Student: The target is a rhodanese domain-containing protein from a Hyphomicrobiaceae bacterium: MANQTAVAGAPQIDHFDPDTGYRVERYQAAVPDRPPVGQRVWLDEIDRLLAEENARLIDVSPITGAGFDPASGAWRSNKSHASLPGATWLPEVGRGRIDPVVLAYFAHELARVTERDRTRPLILFCYADCWMSWNAMKRAASLGYTRLYWFPEGTDGWRDFDRKLVPVAPPPIARELLAPTAN

The starting minibinder is: MEHPTRDEAFFHRIARRLEKAPNNPEARRETAEKYAEVIAASPLGPYIERLLYAEDIEEIKEVLREVMERYGHNPNVYAIAKALLEKLEAQ

The two are predicted to dock like this:
């Protein structure tokens, strides 16, 4: 696979956790044509999945800010974000090493938007050449989702082909996932 | 354009940037800096770099003609270059 040790004459850069296979650094860089699991999709296939198979759009673009408020679970963002119409924006879930609370958030929110149906088609994306959606495919598979579709061009591809992006806000981390308040 | 590869989609993105602001070398340089690693990894990278660092529109047109000649049997790449060239020639 493209993540193997380099041969003579090639740059030798290894940005993956050897135990898990997740990308752990340099998230804005050329991505492969194939996802780690599931299928790569393009615009016409996205349109069909949404219209005919009740697919869910999951934007895993990173958040620019100071994480989340541990009391409320609200994400702290320094700037607005726009995504595909109907997308659920779940930031920080596509990093290679994530806090257990962020993993729980990903699991919780995927269960919510799929109504706990692990066969519901999921379309995962961020922006073009964004490894976080590649990771998120792998992570969603580890959570038991069986119909995974990767849109590698993400919000850039959507806009570059004359589709409109709309403002979105990430759902907060649900209260039950947060650490109990110490007395 | 149907089912582009990553490189074809990237070339299209660059072409869209050039179409919107062909006489803005500062914007082109900013794009080149933003995507430097993607450009270096792309088979079309040398052409994209020439487009983004071109001094004027005439140089851009020359590069697009070379792309069309070299990629005459790649429908996506050819169509992207042709569409941008026609847009620039209409100015």
């Amino acid at each position: 696979m493209a993540n193997q040790t380099a041969v003579a004459g090639a740059p030798q850069i290894d940005h993956f956790d050897p135990d898990t296979g997740y990308r752990v650094e340099r998230y804005q860089a050329a991505v492969p044509d194939r996802p780690p699991v599931g299928q790569r999709v393009w615009l016409d296939e996205i349109d069909r999945l949404l219209a005919e198979e009740n697919a869910r759009l999951i934007d895993v673009s990173p958040i620019t800010g100071a994480g989340f408020d541990p009391a409320s679970g609200a994400w702290r963002s320094n700037k607005s974000h726009a995504s595909l119409p109907g997308a659920t924006w779940l930031p920080e879930v596509g990093r290679g090493r994530i806090d257990p609370v962020v993993l729980a958030y990903f699991a919780h929110e995927l269960a919510r938007v799929t109504e706990r149906d692990r066969t519901r088609p999921l379309i995962l994306f961020c922006y073009a050449d964004c490894w976080m959606s590649w990771n998120a495919m792998k992570r969603a598979a580890s959570l038991g989702y069986t119909r995974l579709y990767w849109f590698p061009e993400g919000t850039d591809g959507w806009r570059d082909f004359d589709r409109k992006l709309v403002p979105v806000a990430p759902p907060p981390i649900a209260r039950e996932l947060l650490a109990p308040t110490a007395n | 354009m149907e089912h582009p590869t990553r490189d074809e989609a990237f070339f299209h993105r660059i072409a869209r940037r050039l179409e919107k602001a062909p006489n803005n070398p500062e914007a082109r340089r900013e794009t080149a800096e933003k995507y430097a690693e993607v450009i270096a990894a792309s088979p079309l990278g040398p052409y994209i770099e020439r487009l983004l660092y071109a001094e004027d529109i005439e140089e851009i047109k020359e590069v697009l003609r070379e792309v069309m000649e070299r990629y005459g049997h790649n429908p996506n790449v050819y169509a992207i270059a042709k569409a941008l060239l026609e847009k620039l020639e209409a100015q």

Where do they meet?

Tutor: The binder's N-terminal loop and first two helices face a largely acidic site, including target Asp44, Glu45, Asp129, Glu153, Asp160 and Asp162, alongside aromatic Trp42 and Phe161. All structures and binding outcomes here are computed, not measured. Each trial modifies the best binder so far, the parent.

Student: What does R13K do? Arg13, in the first helix, forms salt bridges with target Glu153 and Asp160.

Tutor: It brings a large predicted loss, with no reliable pose. Retaining positive charge is apparently insufficient here.

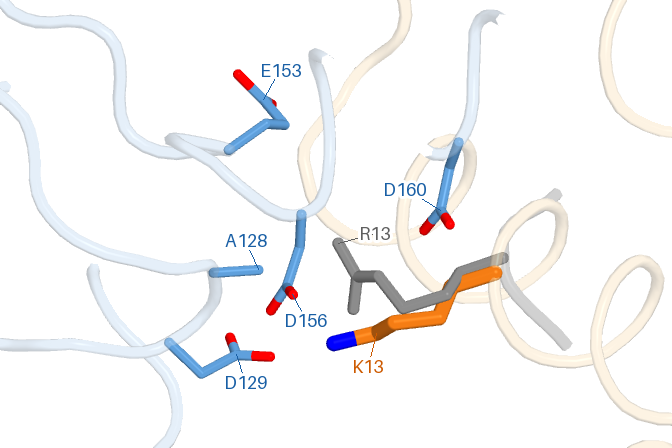
R13K near target Glu153 and Asp160, with the old side chain gray, the new orange and target residues blue. These views use one predicted model apiece and draw its polar contacts as dashes; the text counts only contacts that most of the models share.

Student: And F10R with K34R? Phe10 has no steady contact, and Lys34, in the second helix, grazes target Gln28.

Tutor: Predicted affinity is higher, and this becomes the parent. Arg10 pairs with target Asp129, hydrogen-bonds to the Val31 backbone and lies against Ala30. Arg34 makes no lasting contact, so Arg10 probably contributes more, though neither is tested alone.

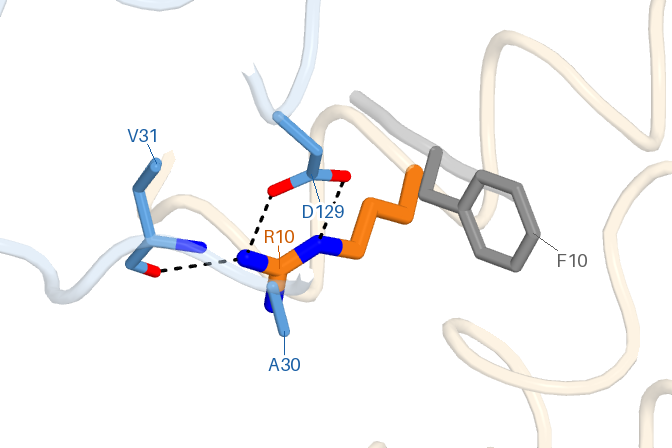
F10R beside target Ala30, Val31 and Asp129.

Student: What about H3R and F11L? His3, in the loop, hydrogen-bonds to target Asp44 and touches Glu45; Phe11 has no regular partner.

Tutor: Predicted affinity is essentially unchanged, so the parent stays. Arg3 reaches target Glu45 and the Arg40 backbone but gives up Asp44, perhaps an even trade. Leu11 remains unengaged.

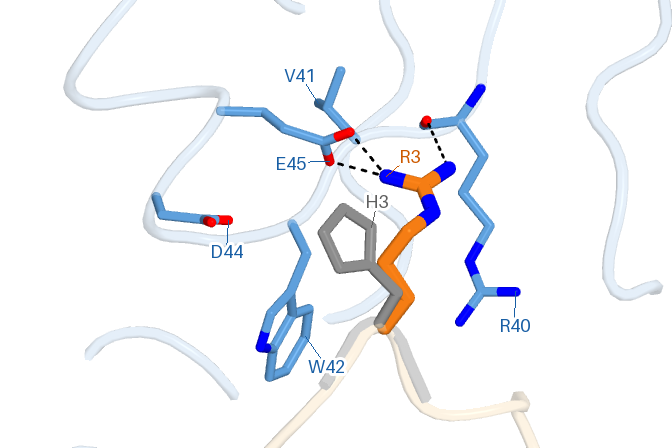
H3R near target Arg40, Asp44 and Glu45.

Student: Suppose H3R comes with A9M and I39F? Ala9 rests on target Glu153, while Ile39 makes no steady contact.

Tutor: This design is more likely to bind, by the model, and all three carry forward. Arg3 now bridges target Asp44 and Glu45 and lies on Trp42. Met9 touches Glu153 and extends to Phe161, plausibly adding hydrophobic contact; Phe39 finds no partner. The credit cannot be divided.

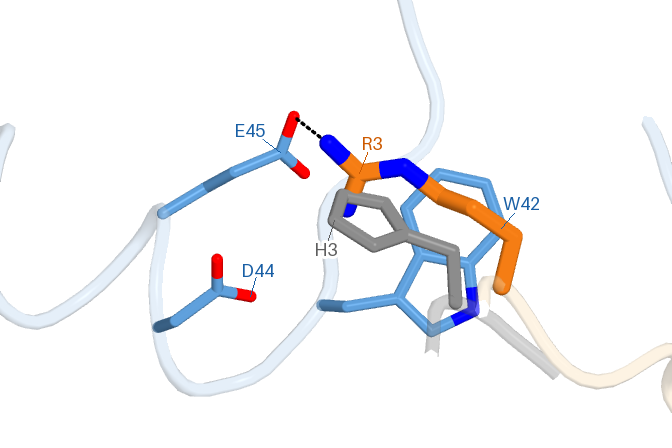
H3R with target Trp42, Asp44 and Glu45.

Student: How about P4L, R16K and V38L? Pro4 sits on target Trp42, its backbone hydrogen-bonding to Arg40 and Trp42. Arg16 engages target Asp160 and Asp162, and Val38 touches Ala29 and Asp129.

Tutor: They are expected to reduce affinity sharply. Lys16 keeps the salt bridge to target Asp162 and Leu38 still packs, but Leu4 loses both hydrogen bonds. Proline's rigidity may hold the loop in place.

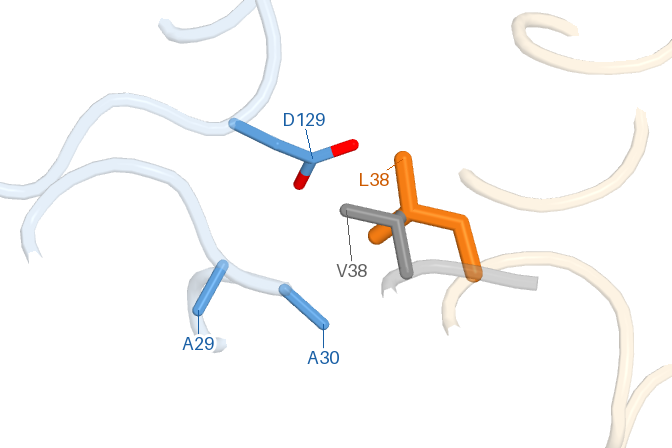
V38L near target Ala29, Ala30 and Asp129.

Student: And I57V with H73D? Neither Ile57, in the fourth helix, nor the loop residue His73 engages the target.

Tutor: Predicted binding holds level, and neither is kept. Both replacements also stay off the interface.

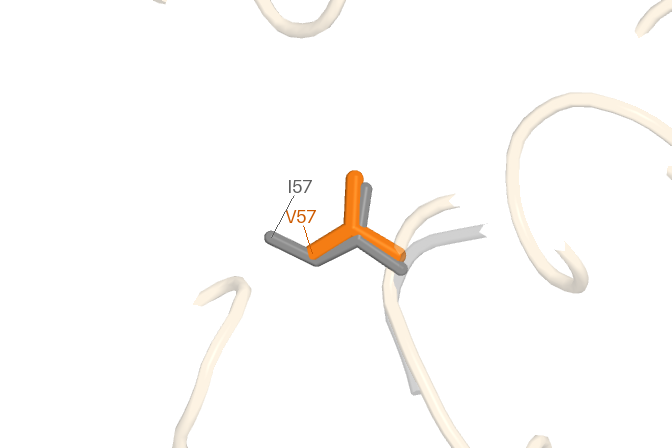
I57V, with no target residue close enough to draw.

Student: What of M1Q, P4L and R10S? Met1 touches target Phe161, Pro4 holds Arg40 and Trp42, and Arg10 engages Ala30, Val31 and Asp129.

Tutor: The predicted loss is large. Gln1 disengages, Leu4 again lacks the hydrogen bonds, and Ser10 only brushes target Asp129. Serine is short and uncharged, but any of these changes could matter.

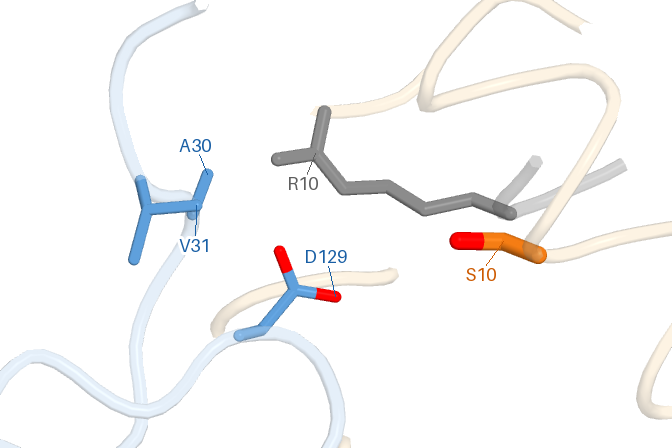
R10S beside target Ala30, Val31 and Asp129.

Student: How do H12R and K20Y fare? His12 packs against target Asp160 and Phe161; Lys20 skims Arg159 and Asp162.

Tutor: They are predicted to destabilize the complex greatly. Arg12 retains only target Phe161, while Tyr20 hydrogen-bonds to Asp162. Binder Pro4 loses its hydrogen bonds, suggesting that the disturbance reaches the loop.

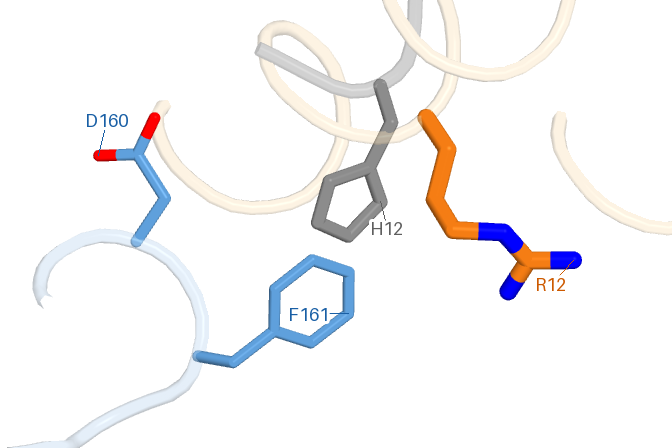
H12R near target Asp160 and Phe161.

Student: And E62R? Glu62, in the fourth helix, has no target partner.

Tutor: There is no real predicted change, so the parent stands. Arg62 finds no partner either; added positive charge seems unhelpful this far from the site.

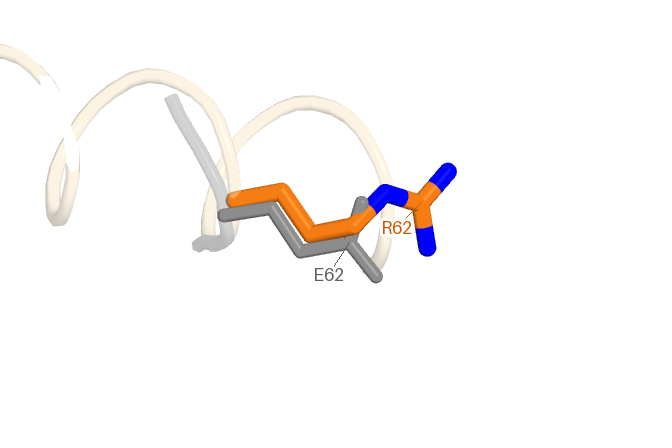
E62R, with no target residue within drawing range.

Student: What about R13I? In this parent, Arg13 pairs with target Asp156 and leans on Asp160.

Tutor: It is expected to enhance affinity and gives a new parent. Ile13 packs against target Asp160 and Phe161, and binder Arg16 gains contact with that ring too. Compact hydrophobic packing may suit this spot better than a long, charged side chain.

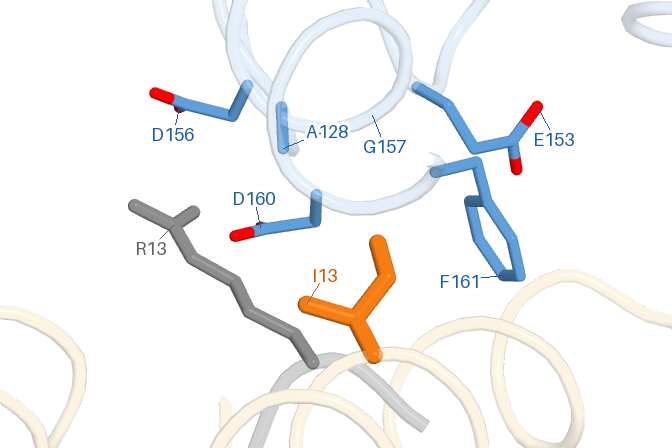
R13I near target Asp156, Asp160 and Phe161.

Student: Then R3Y, R16Y and V38H? Arg3 contacts target Trp42, Asp44 and Glu45; Arg16 meets Phe161 and Asp162; Val38 touches Ala29, Ala30 and Asp129.

Tutor: Predicted affinity is lower, and the pose shifts. Tyr3 hydrogen-bonds through its backbone to target Arg40, Tyr16 bonds to Asp162, and His38 to Asp129. These neutral contacts probably cannot replace the lost salt bridges.

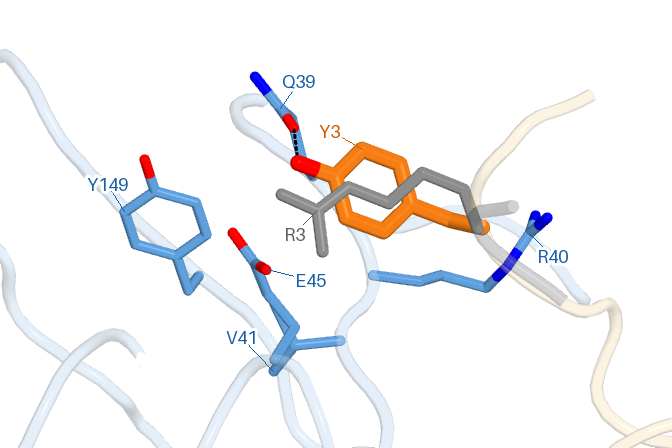
R3Y near target Arg40 and Glu45, with the old binder overlaid on the new pose.

Student: And R3I alone, at the residue bridging target Asp44 and Glu45?

Tutor: The design is much less likely to bind, by the model. Ile3 makes no steady contact, and binder Pro4 slips off target Trp42. Isoleucine offers the acids nothing, which likely loosens the loop.

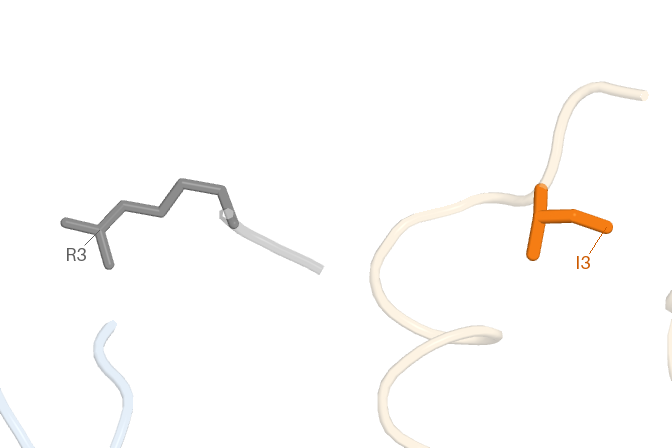
R3I, with the old binder overlaid on the new pose and no target residue close enough to draw.

Student: What happens with T5S and R10F? Thr5 grazes target Asp33 and Arg40, while Arg10 holds Asp129 and the Val31 backbone.

Tutor: Predicted affinity falls steeply. Neither replacement keeps a steady contact. Phenylalanine can supply neither of Arg10's polar interactions, the likelier cause, although the substitutions come together.

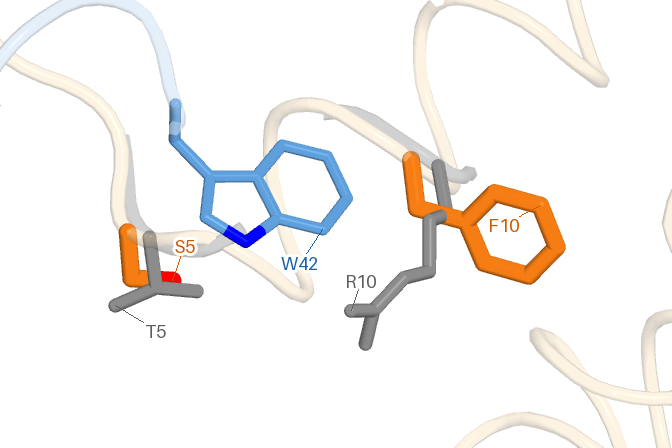
R10F and T5S with target Trp42, the old binder overlaid on the new pose.

Student: How about R3H and I13R? Arg3 pairs with target Asp44 and Glu45, and Ile13 rests on Asp160 and Phe161.

Tutor: Restoring these starting residues brings a large predicted loss. His3 disengages, and Arg13 pairs with target Asp129 but leaves Phe161. One new salt bridge apparently cannot compensate.

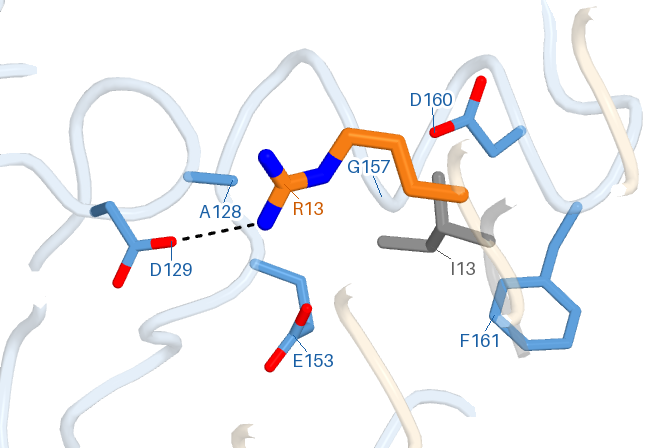
I13R near target Asp129, Asp160 and Phe161.

Student: And P4N, H12L and E37M? Pro4 holds target Arg40 and Trp42, His12 touches Phe161, and Glu37 pairs with Arg26 beside Ala29.

Tutor: They are predicted to destabilize the complex substantially. Leu12 still touches target Phe161, but Asn4 keeps only the bond to Arg40, and Met37 has no partner. Losing either the proline packing or the salt bridge could be responsible.

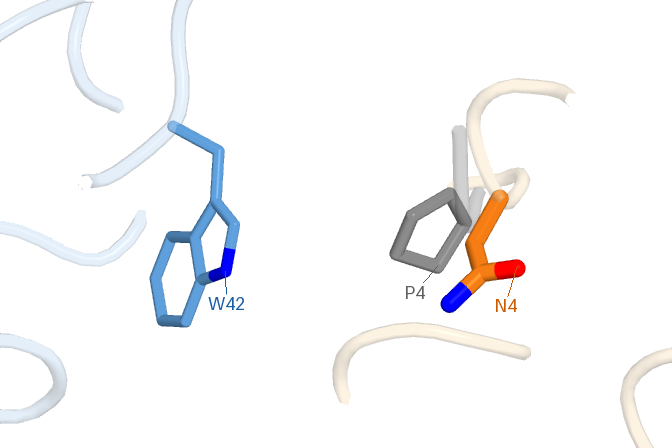
P4N beside target Trp42.

Student: What does R10Y do, where arginine engages target Val31 and Asp129?

Tutor: It is expected to reduce affinity drastically, and no dependable pose emerges. This single substitution suggests that a bulky ring, even with a hydroxyl, cannot replace arginine's charge and hydrogen bonding.

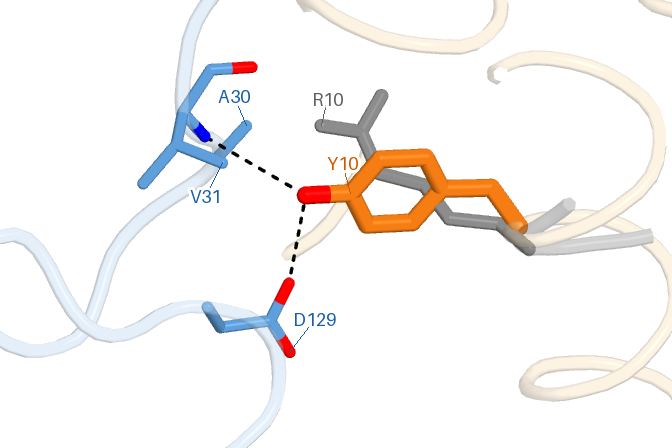
R10Y near target Ala30, Val31 and Asp129.

Student: And K20N? Lys20 now pairs with target Asp162 and hydrogen-bonds to the Asp160 backbone.

Tutor: Predicted affinity is far lower. Asn20 loses both contacts, presumably because it is shorter and neutral.

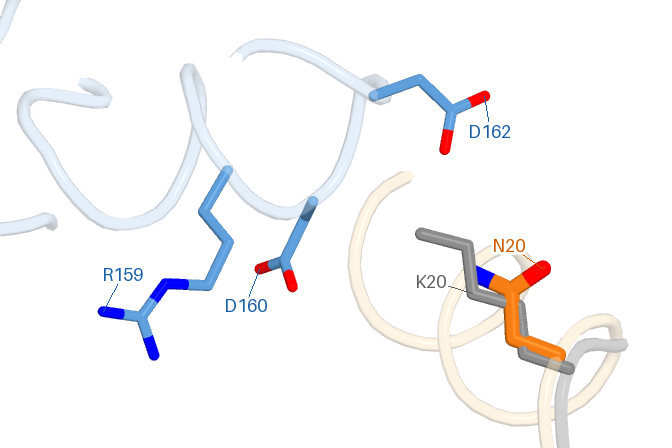
K20N near target Arg159, Asp160 and Asp162.

Student: What about R16S, K20L and E37Q? Arg16 and Lys20 both pair with target Asp162, and Glu37 with Arg26.

Tutor: The design is far less likely to bind, by the model, and has no trustworthy pose. All three substitutions remove a paired charge, a plausible cause, though their shares are unknown.

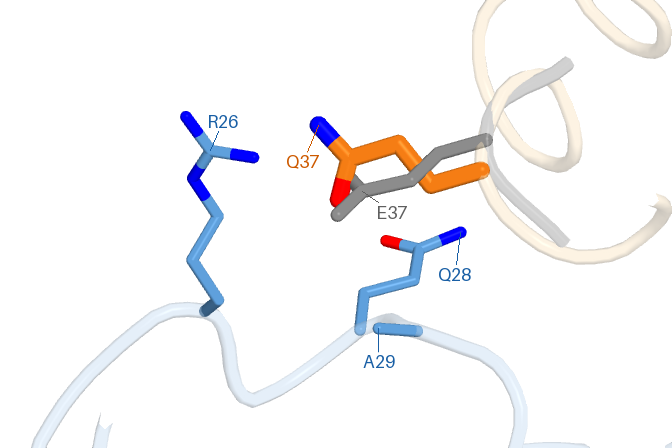
E37Q near target Arg26, Gln28 and Ala29.

Student: Which design is best overall?

Tutor: The one carrying H3R, A9M, F10R, R13I, K34R and I39F, with much higher predicted affinity than the start and a confidently modelled interface: MERPTRDEMRFHIIARRLEKAPNNPEARRETAERYAEVFAASPLGPYIERLLYAEDIEEIKEVLREVMERYGHNPNVYAIAKALLEKLEAQ

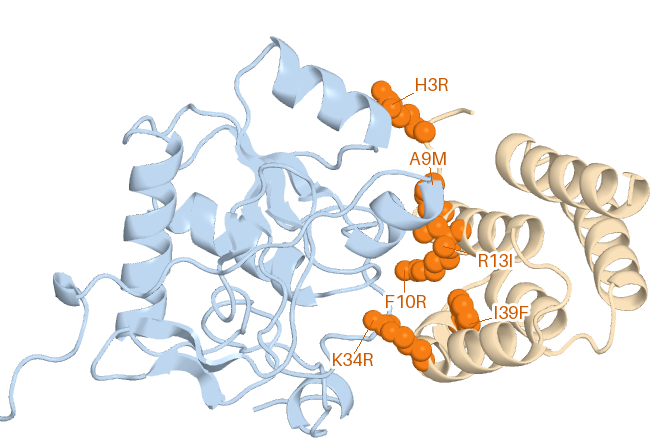
The final complex, with the target pale blue, the binder pale orange and side chains differing from the start as orange spheres.

Student: So what does this target want?

Tutor: The predictions favor long, positive side chains facing its acids: binder Arg3 at target Asp44 and Glu45, Arg10 at Asp129, and Lys20 at Asp162. Between these, they favor hydrophobic Ile13 against target Phe161. Single substitutions support each of those four choices.

The evidence is less direct for binder Pro4 on target Trp42, Met9 and His12 on Phe161, Arg16 at Asp162, and Glu37 at Arg26, since these change only in combinations. Binder Arg6, which pairs with target Asp129 and Glu153, is never varied.

The predictions argue against neutral residues at binder positions 3, 10 and 20, lysine at 13, and probably replacing Pro4. The distant substitutions at 57, 62 and 73 offer no predicted gain.